The target is a bacterial methyltransferase with this sequence: MTKAEIILWSKLKGKQLNGLKFRRQYGINNYVVDFYCPELRLAIEVDGDVHSYNSRINYDKQRQRDIEALGIKVLRYTNNDVIKNLEGVLNDIITTTSHSPPSQGGDKRKGK

The starting binder is a 75-residue minibinder: MSEEEYVEEIARGLRAGKRVAVYLAQRAAGMPSSARIMRRIYRAVKAVQYRAESMSPEELRREARRIIELARRLQ

Predicted structure:
Amino acid sequence: MTKAEIILWSKLKGKQLNGLKFRRQYGINNYVVDFYCPELRLAIEVDGDVHSYNSRINYDKQRQRDIEALGIKVLRYTNNDVIKNLEGVLNDIITTTSHSPPSQGGDKRKGK
Amino acid sequence: MSEEEYVEEIARGLRAGKRVAVYLAQRAAGMPSSARIMRRIYRAVKAVQYRAESMSPEELRREARRIIELARRLQ
């Protein structure tokens, strides 16, 4: 795991966040996500700045659409989000877990 | 895409975009995108990524080639 992933996992592991179990390196069809909560159908991804891959951004958009089409909500953070604003990241995750889990067909009901 | 173009793009992803690096490694290897295969590729990418900022471009290309080779053996 990167430093950012280690930091975030230290707050997710052991059901620390609202008693929810998160799994690492979870497979969703042909995609692997960094963290996944089955109970909420919530995927969390921590990755570097994807700006340097402009010609490949379409793959990333299609990947997210494919995951969301299965009723899985996706939260994405950069490594800097986690390293420099961990409290904000955790609050965003908690807010997502406190409302409604993602439902089939995307997350239009959560207009955040 | 040629093998070397895949290697260059995967190497960039080892620093900046793991999701794209995993996708390109599967494509370069010509392997099916089953959950088992994609998890193995993902883990191989992750094993490099925490060190990637300290690696030279040549080292990153070597790791990218290693990941493609690993993926090709997942029959």
């Amino acid at each position: 795991m990167t430093k950012a992933e280690i930091i975030l996992w230290s707050k997710l592991k052991g059901k620390q966040l609202n008693g929810l179990k998160f799994r690492r390196q979870y497979g969703i069809n042909n995609y692997v996500v960094d963290f996944y909560c089955p109970e909420l159908r919530l995927a969390i991804e921590v990755d570097g700045d994807v700006h340097s891959y402009n010609s490949r951004i379409n793959y990333d958009k299609q990947r997210q659409r494919d995951i969301e089409a299965l009723g899985i909500k996706v939260l994405r953070y950069t490594n800097n989000d986690v390293i420099k604003n961990l409290e904000g990241v955790l609050n965003d995750i908690i807010t997502t877990t406190s409302h409604s889990p993602p439902s089939q067909g995307g997350d239009k009901r959560k207009g955040k | 895409m040629s093998e070397e173009e895949y290697v260059e793009e995967i190497a960039r992803g080892l620093r900046a975009g793991k999701r794209v690096a995993v996708y390109l490694a599967q494509r370069a290897a010509g392997m099916p995108s089953s959950a088992r295969i994609m998890r193995r590729i993902y883990r191989a990418v992750k094993a490099v990524q925490y060190r990637a900022e300290s690696m030279s471009p040549e080292e990153l290309r070597r790791e990218a080639r290693r990941i493609i080779e690993l993926a090709r053996r997942l029959q």

All structures and outcomes here come from computed predictions, and no affinity has been measured.

Good or bad for binding: R12V together with K18R? Good, by a large predicted margin, and the pair becomes the baseline. In the binder's first helix, Arg12 rests against the target's Tyr53, whereas Val12 finds no steady partner. In the following loop, Lys18 contacts the target's Asp47 and hydrogen-bonds to it through the backbone. Arg18 instead forms salt bridges with the target's Asp47 and Asp60 and lies against Gly48. Elsewhere, binder Tyr50 meets target Lys3, and binder Arg19 is no longer near the like-charged target Arg76. Arginine plausibly suits this acidic patch, but neither edit can take the credit alone.

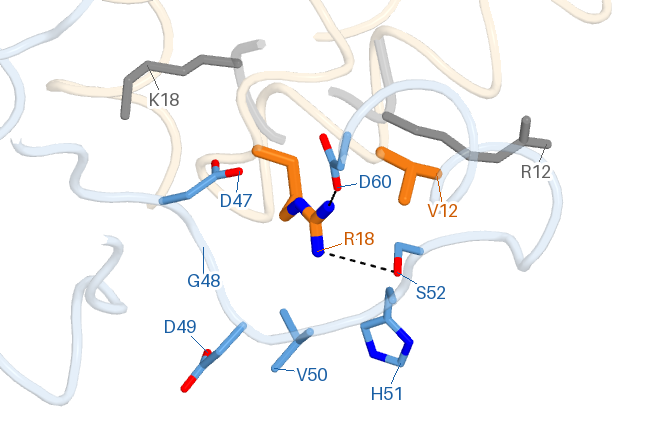
K18R and R12V near the target's Asp47, Gly48 and Asp60, with old side chains in gray, new ones in orange and target residues in blue. Each close-up shows one of several predicted models, with close polar atoms joined by dashes; the text follows the consensus of the predictions, so the two can differ.

Is the Y42F variant worth synthesizing if the goal is tighter binding? No, it is predicted to bind far worse than the baseline. Tyr42, in the binder's third helix, lies against the target's Gln25 and Val32 and hydrogen-bonds to Asp34. Phenylalanine keeps the ring contacts but lacks the hydroxyl for that bond. Although binder Arg18 gains some contact with target Asp47, the missing hydrogen bond appears to matter much more.

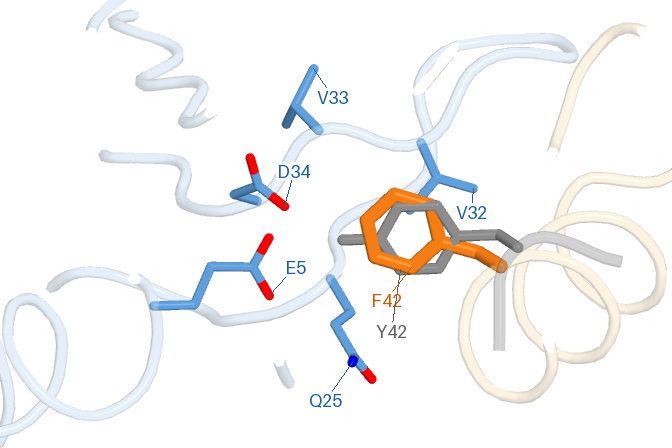
Y42F beside the target's Gln25, Val32 and Asp34.

Is A16H harmful or helpful? Harmful, according to the prediction, so alanine stays. Ala16, in the binder's first helix, only grazes the target's Gly48, Asp49 and Asn79. Histidine still brushes Gly48 and Asn79 and adds no firm interaction. The larger ring may fit poorly here, though such faint contacts do not settle the cause.

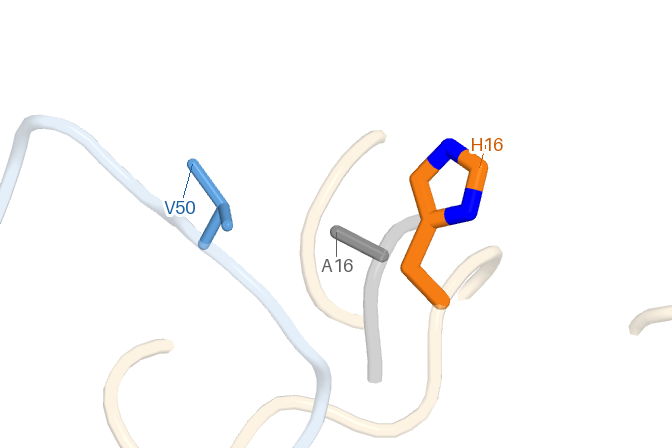
A16H with the target's Val50.

Does R18T reduce the binder's predicted affinity for the target? Yes, it does, and the baseline keeps Arg18. Threonine in this binder loop can hydrogen-bond to the target's Asp47, but it gives up arginine's salt bridges to Asp47 and Asp60 and the contact with Gly48. A short, branched side chain probably cannot cover enough of this surface.

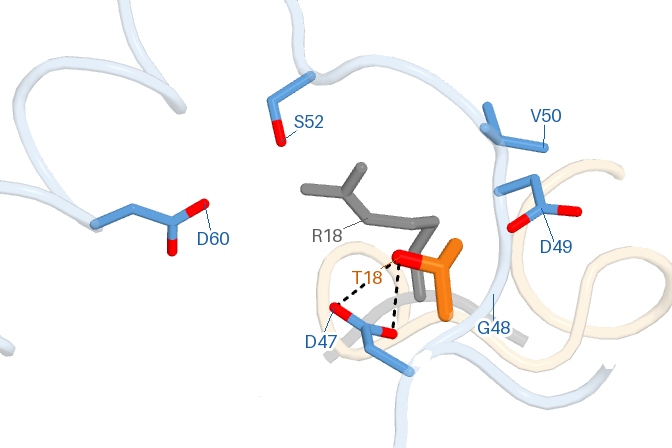
R18T near the target's Asp47, Gly48 and Asp60.

Good or bad for binding: A16P combined with M38Q? Very bad, the prediction says, and neither edit is kept. In the baseline, the binder's Ala16 skims the target's Gly48, Asp49 and Asn79, while its Met38, in the third helix, leans on target Asn30. The variant cannot be placed reliably on the target, so its contacts are unknown. Proline can disrupt a helix and glutamine is more polar than methionine, so either edit or both could be responsible.

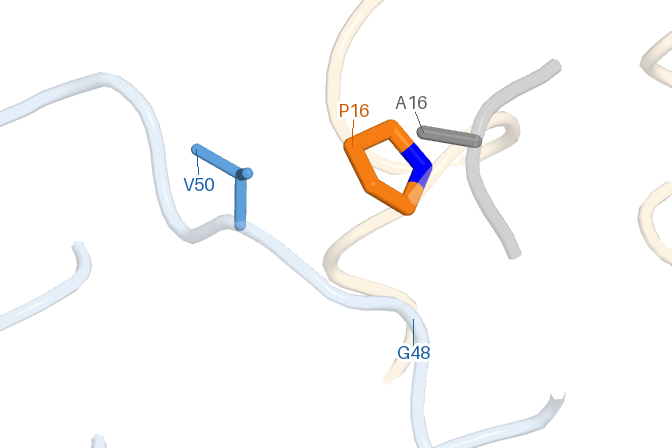
A16P near the target's Gly48 and Val50.

Would the R43L variant be worth making for tighter binding? Yes, likely so: predicted binding improves, and Leu43 joins the baseline. At this position in the binder's third helix, arginine and leucine both make only glancing contact with the target's Gln25. The gains appear elsewhere, as binder Arg18 reaches target Val50 and binder Arg39 hydrogen-bonds to the backbone of target Gln25. Leucine favors helices and removes a positive charge near Arg39, which may help this segment settle against the target.

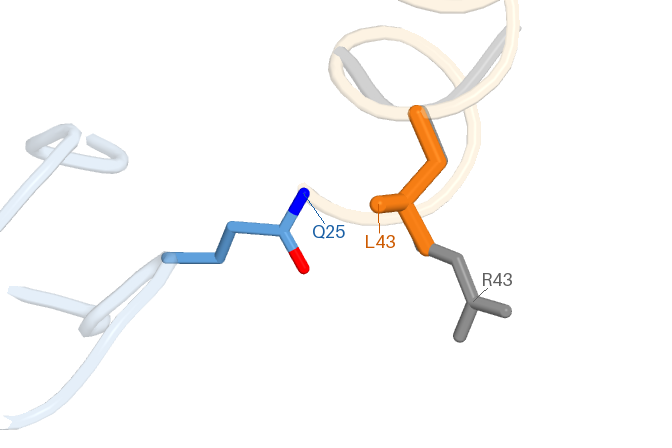
R43L beside the target's Gln25.

Is E9M with Y42R harmful or helpful? Very harmful, as modelled, and the baseline stands. Glu9, in the binder's first helix, forms a salt bridge with the target's Arg56, which uncharged methionine cannot do. Arginine at binder position 42 removes the ring that sits against target Gln25 and Val32, along with the hydroxyl that bonds to Asp34. No dependable arrangement of the complex emerges, and the effects of the two edits cannot be separated.

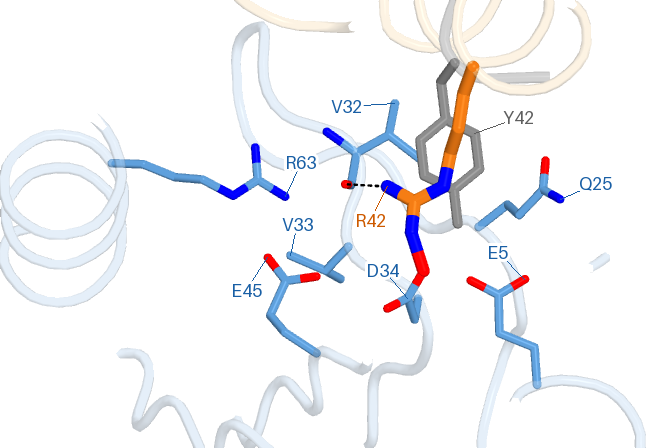
Y42R near the target's Gln25, Val32 and Asp34.

Does M38L lower the binder's predicted affinity? Yes, sharply, so Met38 remains. Leucine preserves methionine's contact with the target's Asn30 and adds one with Tyr31, while binder Leu43 moves closer to target Gln25. However, the binder's Ser33 and Ala35 both lose their backbone hydrogen bonds to target Asn30. Branched leucine may push this stretch out of position where the slimmer methionine fits. Even a swap between similar hydrophobic residues can disturb the neighboring backbone.

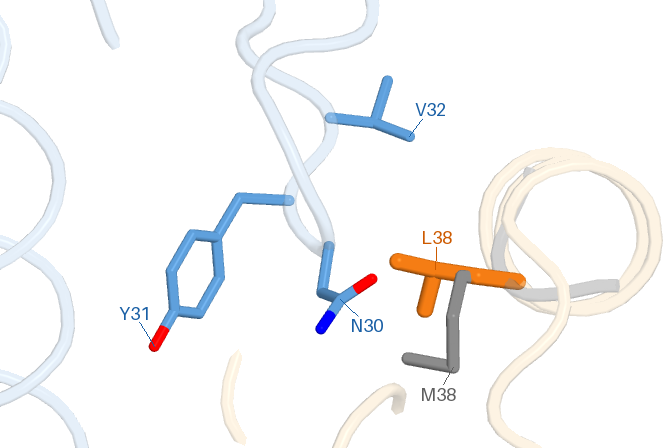
M38L beside the target's Asn30, Tyr31 and Val32.

Good or bad for binding: L43Y? Bad, by prediction, and leucine is retained. Tyrosine in the binder's third helix makes fuller contact with the target's Gln25, which Leu43 only brushes. The contacts do not explain the decline, but they show that touching more of the target need not improve a design.

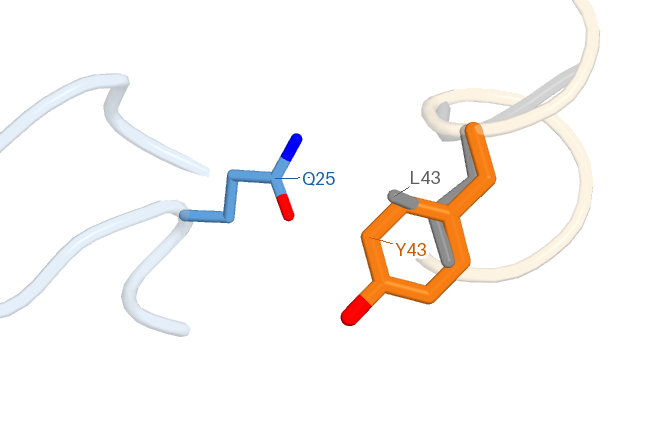
L43Y next to the target's Gln25.

Is a variant carrying R19Y and A35Q worth synthesizing for tighter binding? No, it is expected to bind far worse, and both edits are dropped. Arg19, in the binder's second helix, forms salt bridges with the target's Asp34 and Glu45, hydrogen-bonds to the backbone of Val46 and uses its own backbone to bond with Asp47. Ala35, in the binder's third helix, makes a backbone hydrogen bond to target Asn30. The variant's position on the target is too uncertain to read contacts from. Losing arginine's charge is a plausible cause, but A35Q may contribute.

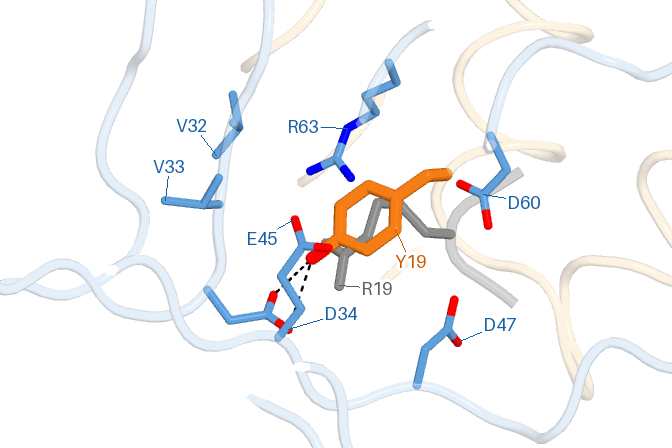
R19Y among the target's Asp34, Glu45, Asp47 and Arg63.

Is E9D with R19W harmful or helpful? Strongly harmful in the prediction, which leaves the baseline as it is. Aspartate keeps the charge of the binder's Glu9 but has less reach toward the target's Arg56. Tryptophan puts a bulky, neutral ring where binder Arg19 pairs with target Asp34 and Glu45. The modelling yields no trustworthy complex, so these remain possible explanations, and neither edit can be singled out.

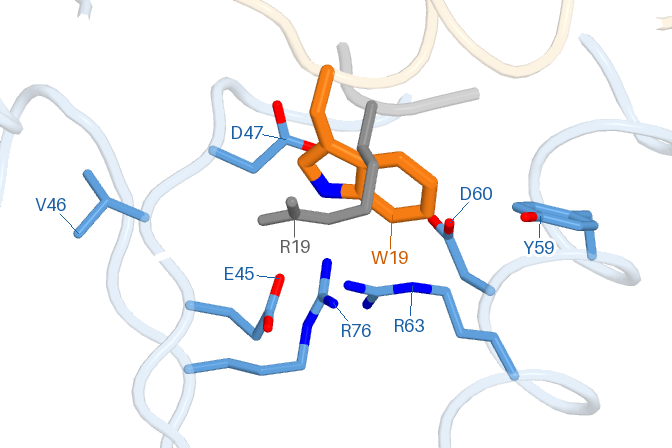
R19W near the target's Glu45, Val46, Asp47 and Arg63.

Does Y42V reduce the binder's computed affinity? Yes, greatly, and Tyr42 stays. Valine still touches the target's Val32 but loses tyrosine's contact with Gln25 and hydrogen bond to Asp34. The binder's Ser33, Ala35 and Met38 also let go of target Asn30, while binder Lys46 picks up target Thr2. Taken with Y42F, this suggests that the site needs tyrosine's hydroxyl, and that the ring helps keep the nearby binder segment in place.

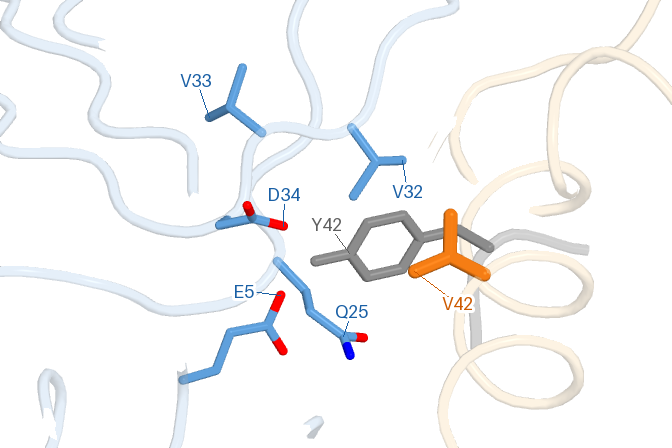
Y42V near the target's Gln25, Val32 and Asp34.

Good or bad for binding: R18M? Neither: predicted binding is about the same, so the baseline keeps arginine. Methionine in the binder's loop gives up the salt bridges to the target's Asp47 and Asp60 and the contact with Tyr53, yet still lies along Gly48 and Val50. The charge is therefore apparently dispensable. A long, flexible side chain covering this target loop may be what counts, which would also account for threonine's poorer result.

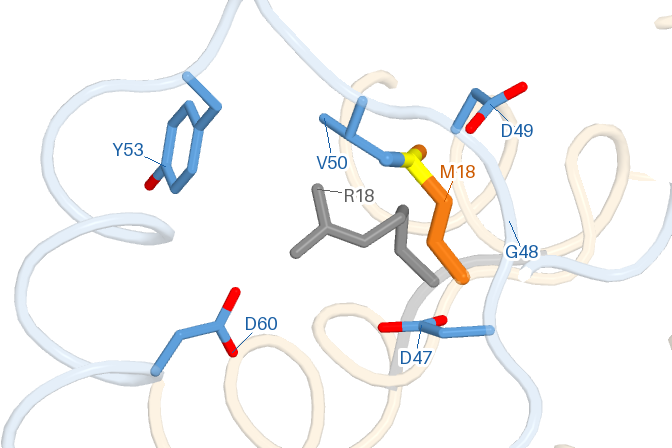
R18M near the target's Asp47, Gly48, Val50 and Asp60.

If tighter binding is the goal, is S33N worth synthesizing? Yes, probably: it is predicted to bind better and is carried into the baseline. Position 33 lies in the loop before the binder's third helix, and serine and asparagine make the same backbone hydrogen bond to the target's Asn30. Asparagine might favor a suitable loop shape, but the contacts themselves do not account for the gain.

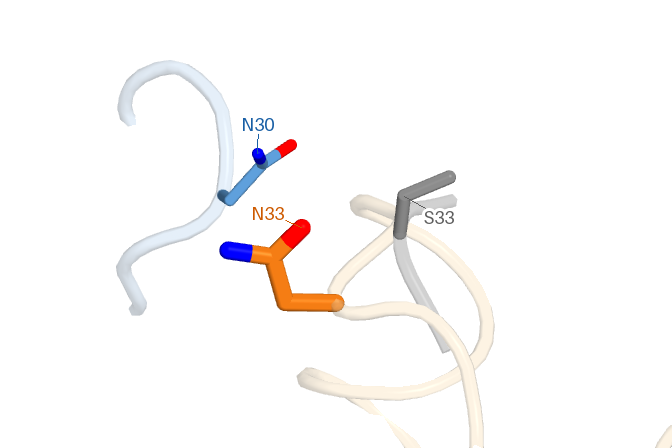
S33N beside the target's Asn30.

Is R18Y harmful or helpful? Harmful, judging by the prediction, and it is not adopted. The binder's Tyr18 touches the target's Gly48, Asp49 and Tyr53 and hydrogen-bonds to the backbone of Asp49. It loses arginine's salt bridges to Asp47 and Asp60, as well as the contact with Val50. Methionine manages without those salt bridges, so the likelier problem is that a rigid ring follows this surface less well than a flexible chain.

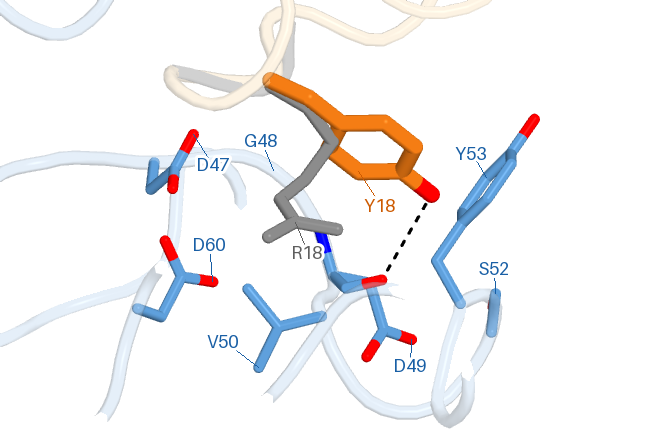
R18Y near the target's Gly48, Asp49, Val50 and Tyr53.

Does R19S reduce the binder's predicted affinity? Yes, by a wide margin, and Arg19 is kept. Serine in the binder's second helix retains only a contact with the target's Arg63, losing the salt bridges to Asp34 and Glu45 and the backbone hydrogen bond to Asp47. Binder Arg18 also leaves target Gly48, and binder Glu53 loses its salt bridge to target Lys3. This single edit suggests that Arg19 anchors the wider interface, and that its pairing with the acidic residues outweighs any repulsion from the target's Arg63.

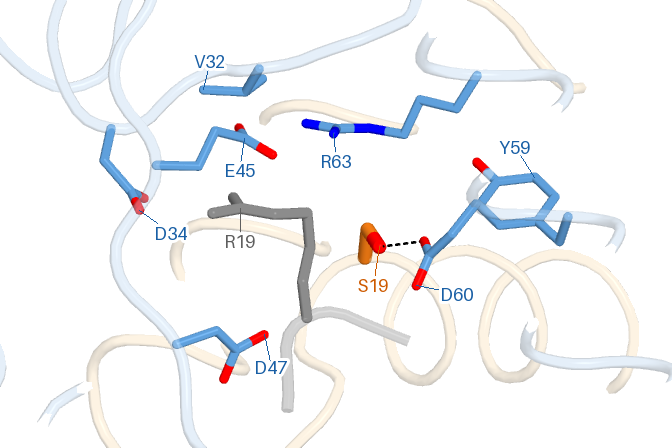
R19S among the target's Asp34, Glu45, Asp47 and Arg63.

Good or bad for binding: R39Q? Bad, as computed, so arginine remains. In the binder's third helix, glutamine reproduces arginine's hydrogen bond to the backbone of the target's Gln25 and its contact with Val32. Binder Asn33 also gains contact with target Asn30. A neutral donor may bond more weakly than a charged one, but the contact pattern alone offers no explanation.

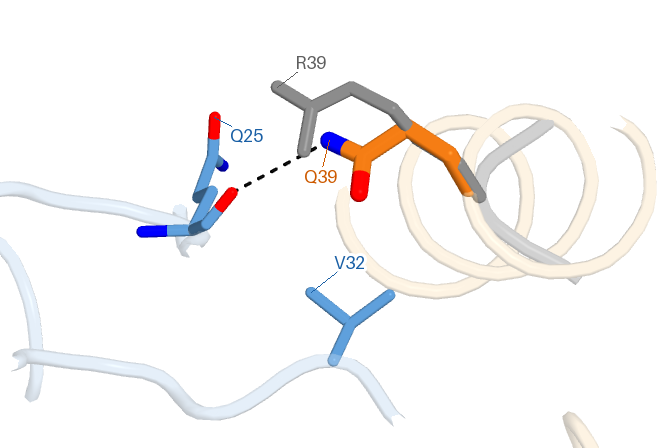
R39Q beside the target's Gln25 and Val32.

The best design overall carries R12V, K18R, S33N and R43L. It is predicted to bind far better than the starting binder, with a confidently modelled interface, and has this sequence: MSEEEYVEEIAVGLRAGRRVAVYLAQRAAGMPNSARIMRRIYLAVKAVQYRAESMSPEELRREARRIIELARRLQ

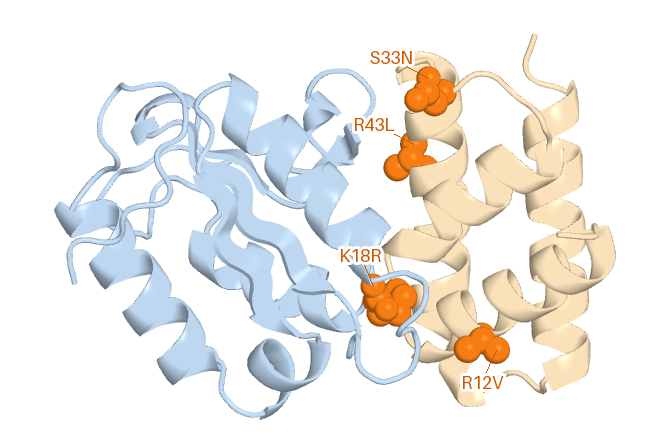
The whole final complex, with the target in pale blue, the binder in pale orange and side chains that differ from the start as orange spheres.

For this target, the predictions favor a binder anchored by Arg19 and Tyr42. Arg19 supplies a long, positive side chain for the target's Asp34 and Glu45. Tyr42 supplies a ring for target Gln25 and Val32 and a hydroxyl for Asp34. Binder position 18 does best with a long, flexible residue along target Gly48 and Val50, with arginine and methionine about equal. Near target Asn30, the preferred binder residues are Asn33 and unbranched Met38, and near target Gln25 they are Arg39 and Leu43.

Supporting contacts in the final model include salt bridges from binder Glu9 to target Arg56, binder Lys46 to target Glu5 and Asp34, and binder Glu53 to target Lys3. The binder's Val12, Val20, Tyr23 and Leu24 cover the target's Tyr53, Arg56 and Tyr59, and its Tyr50 lies against target Thr2, Lys3 and Ile6. None of these supporting positions is tested alone, so their needs are less certain.

The predictions argue against replacing the binder's Arg19 or Tyr42, even with a residue as similar as phenylalanine at 42. They also disfavor threonine or tyrosine at binder position 18, histidine at 16, glutamine at 39, tyrosine at 43, and edits such as M38L that cost the backbone hydrogen bonds to the target's Asn30.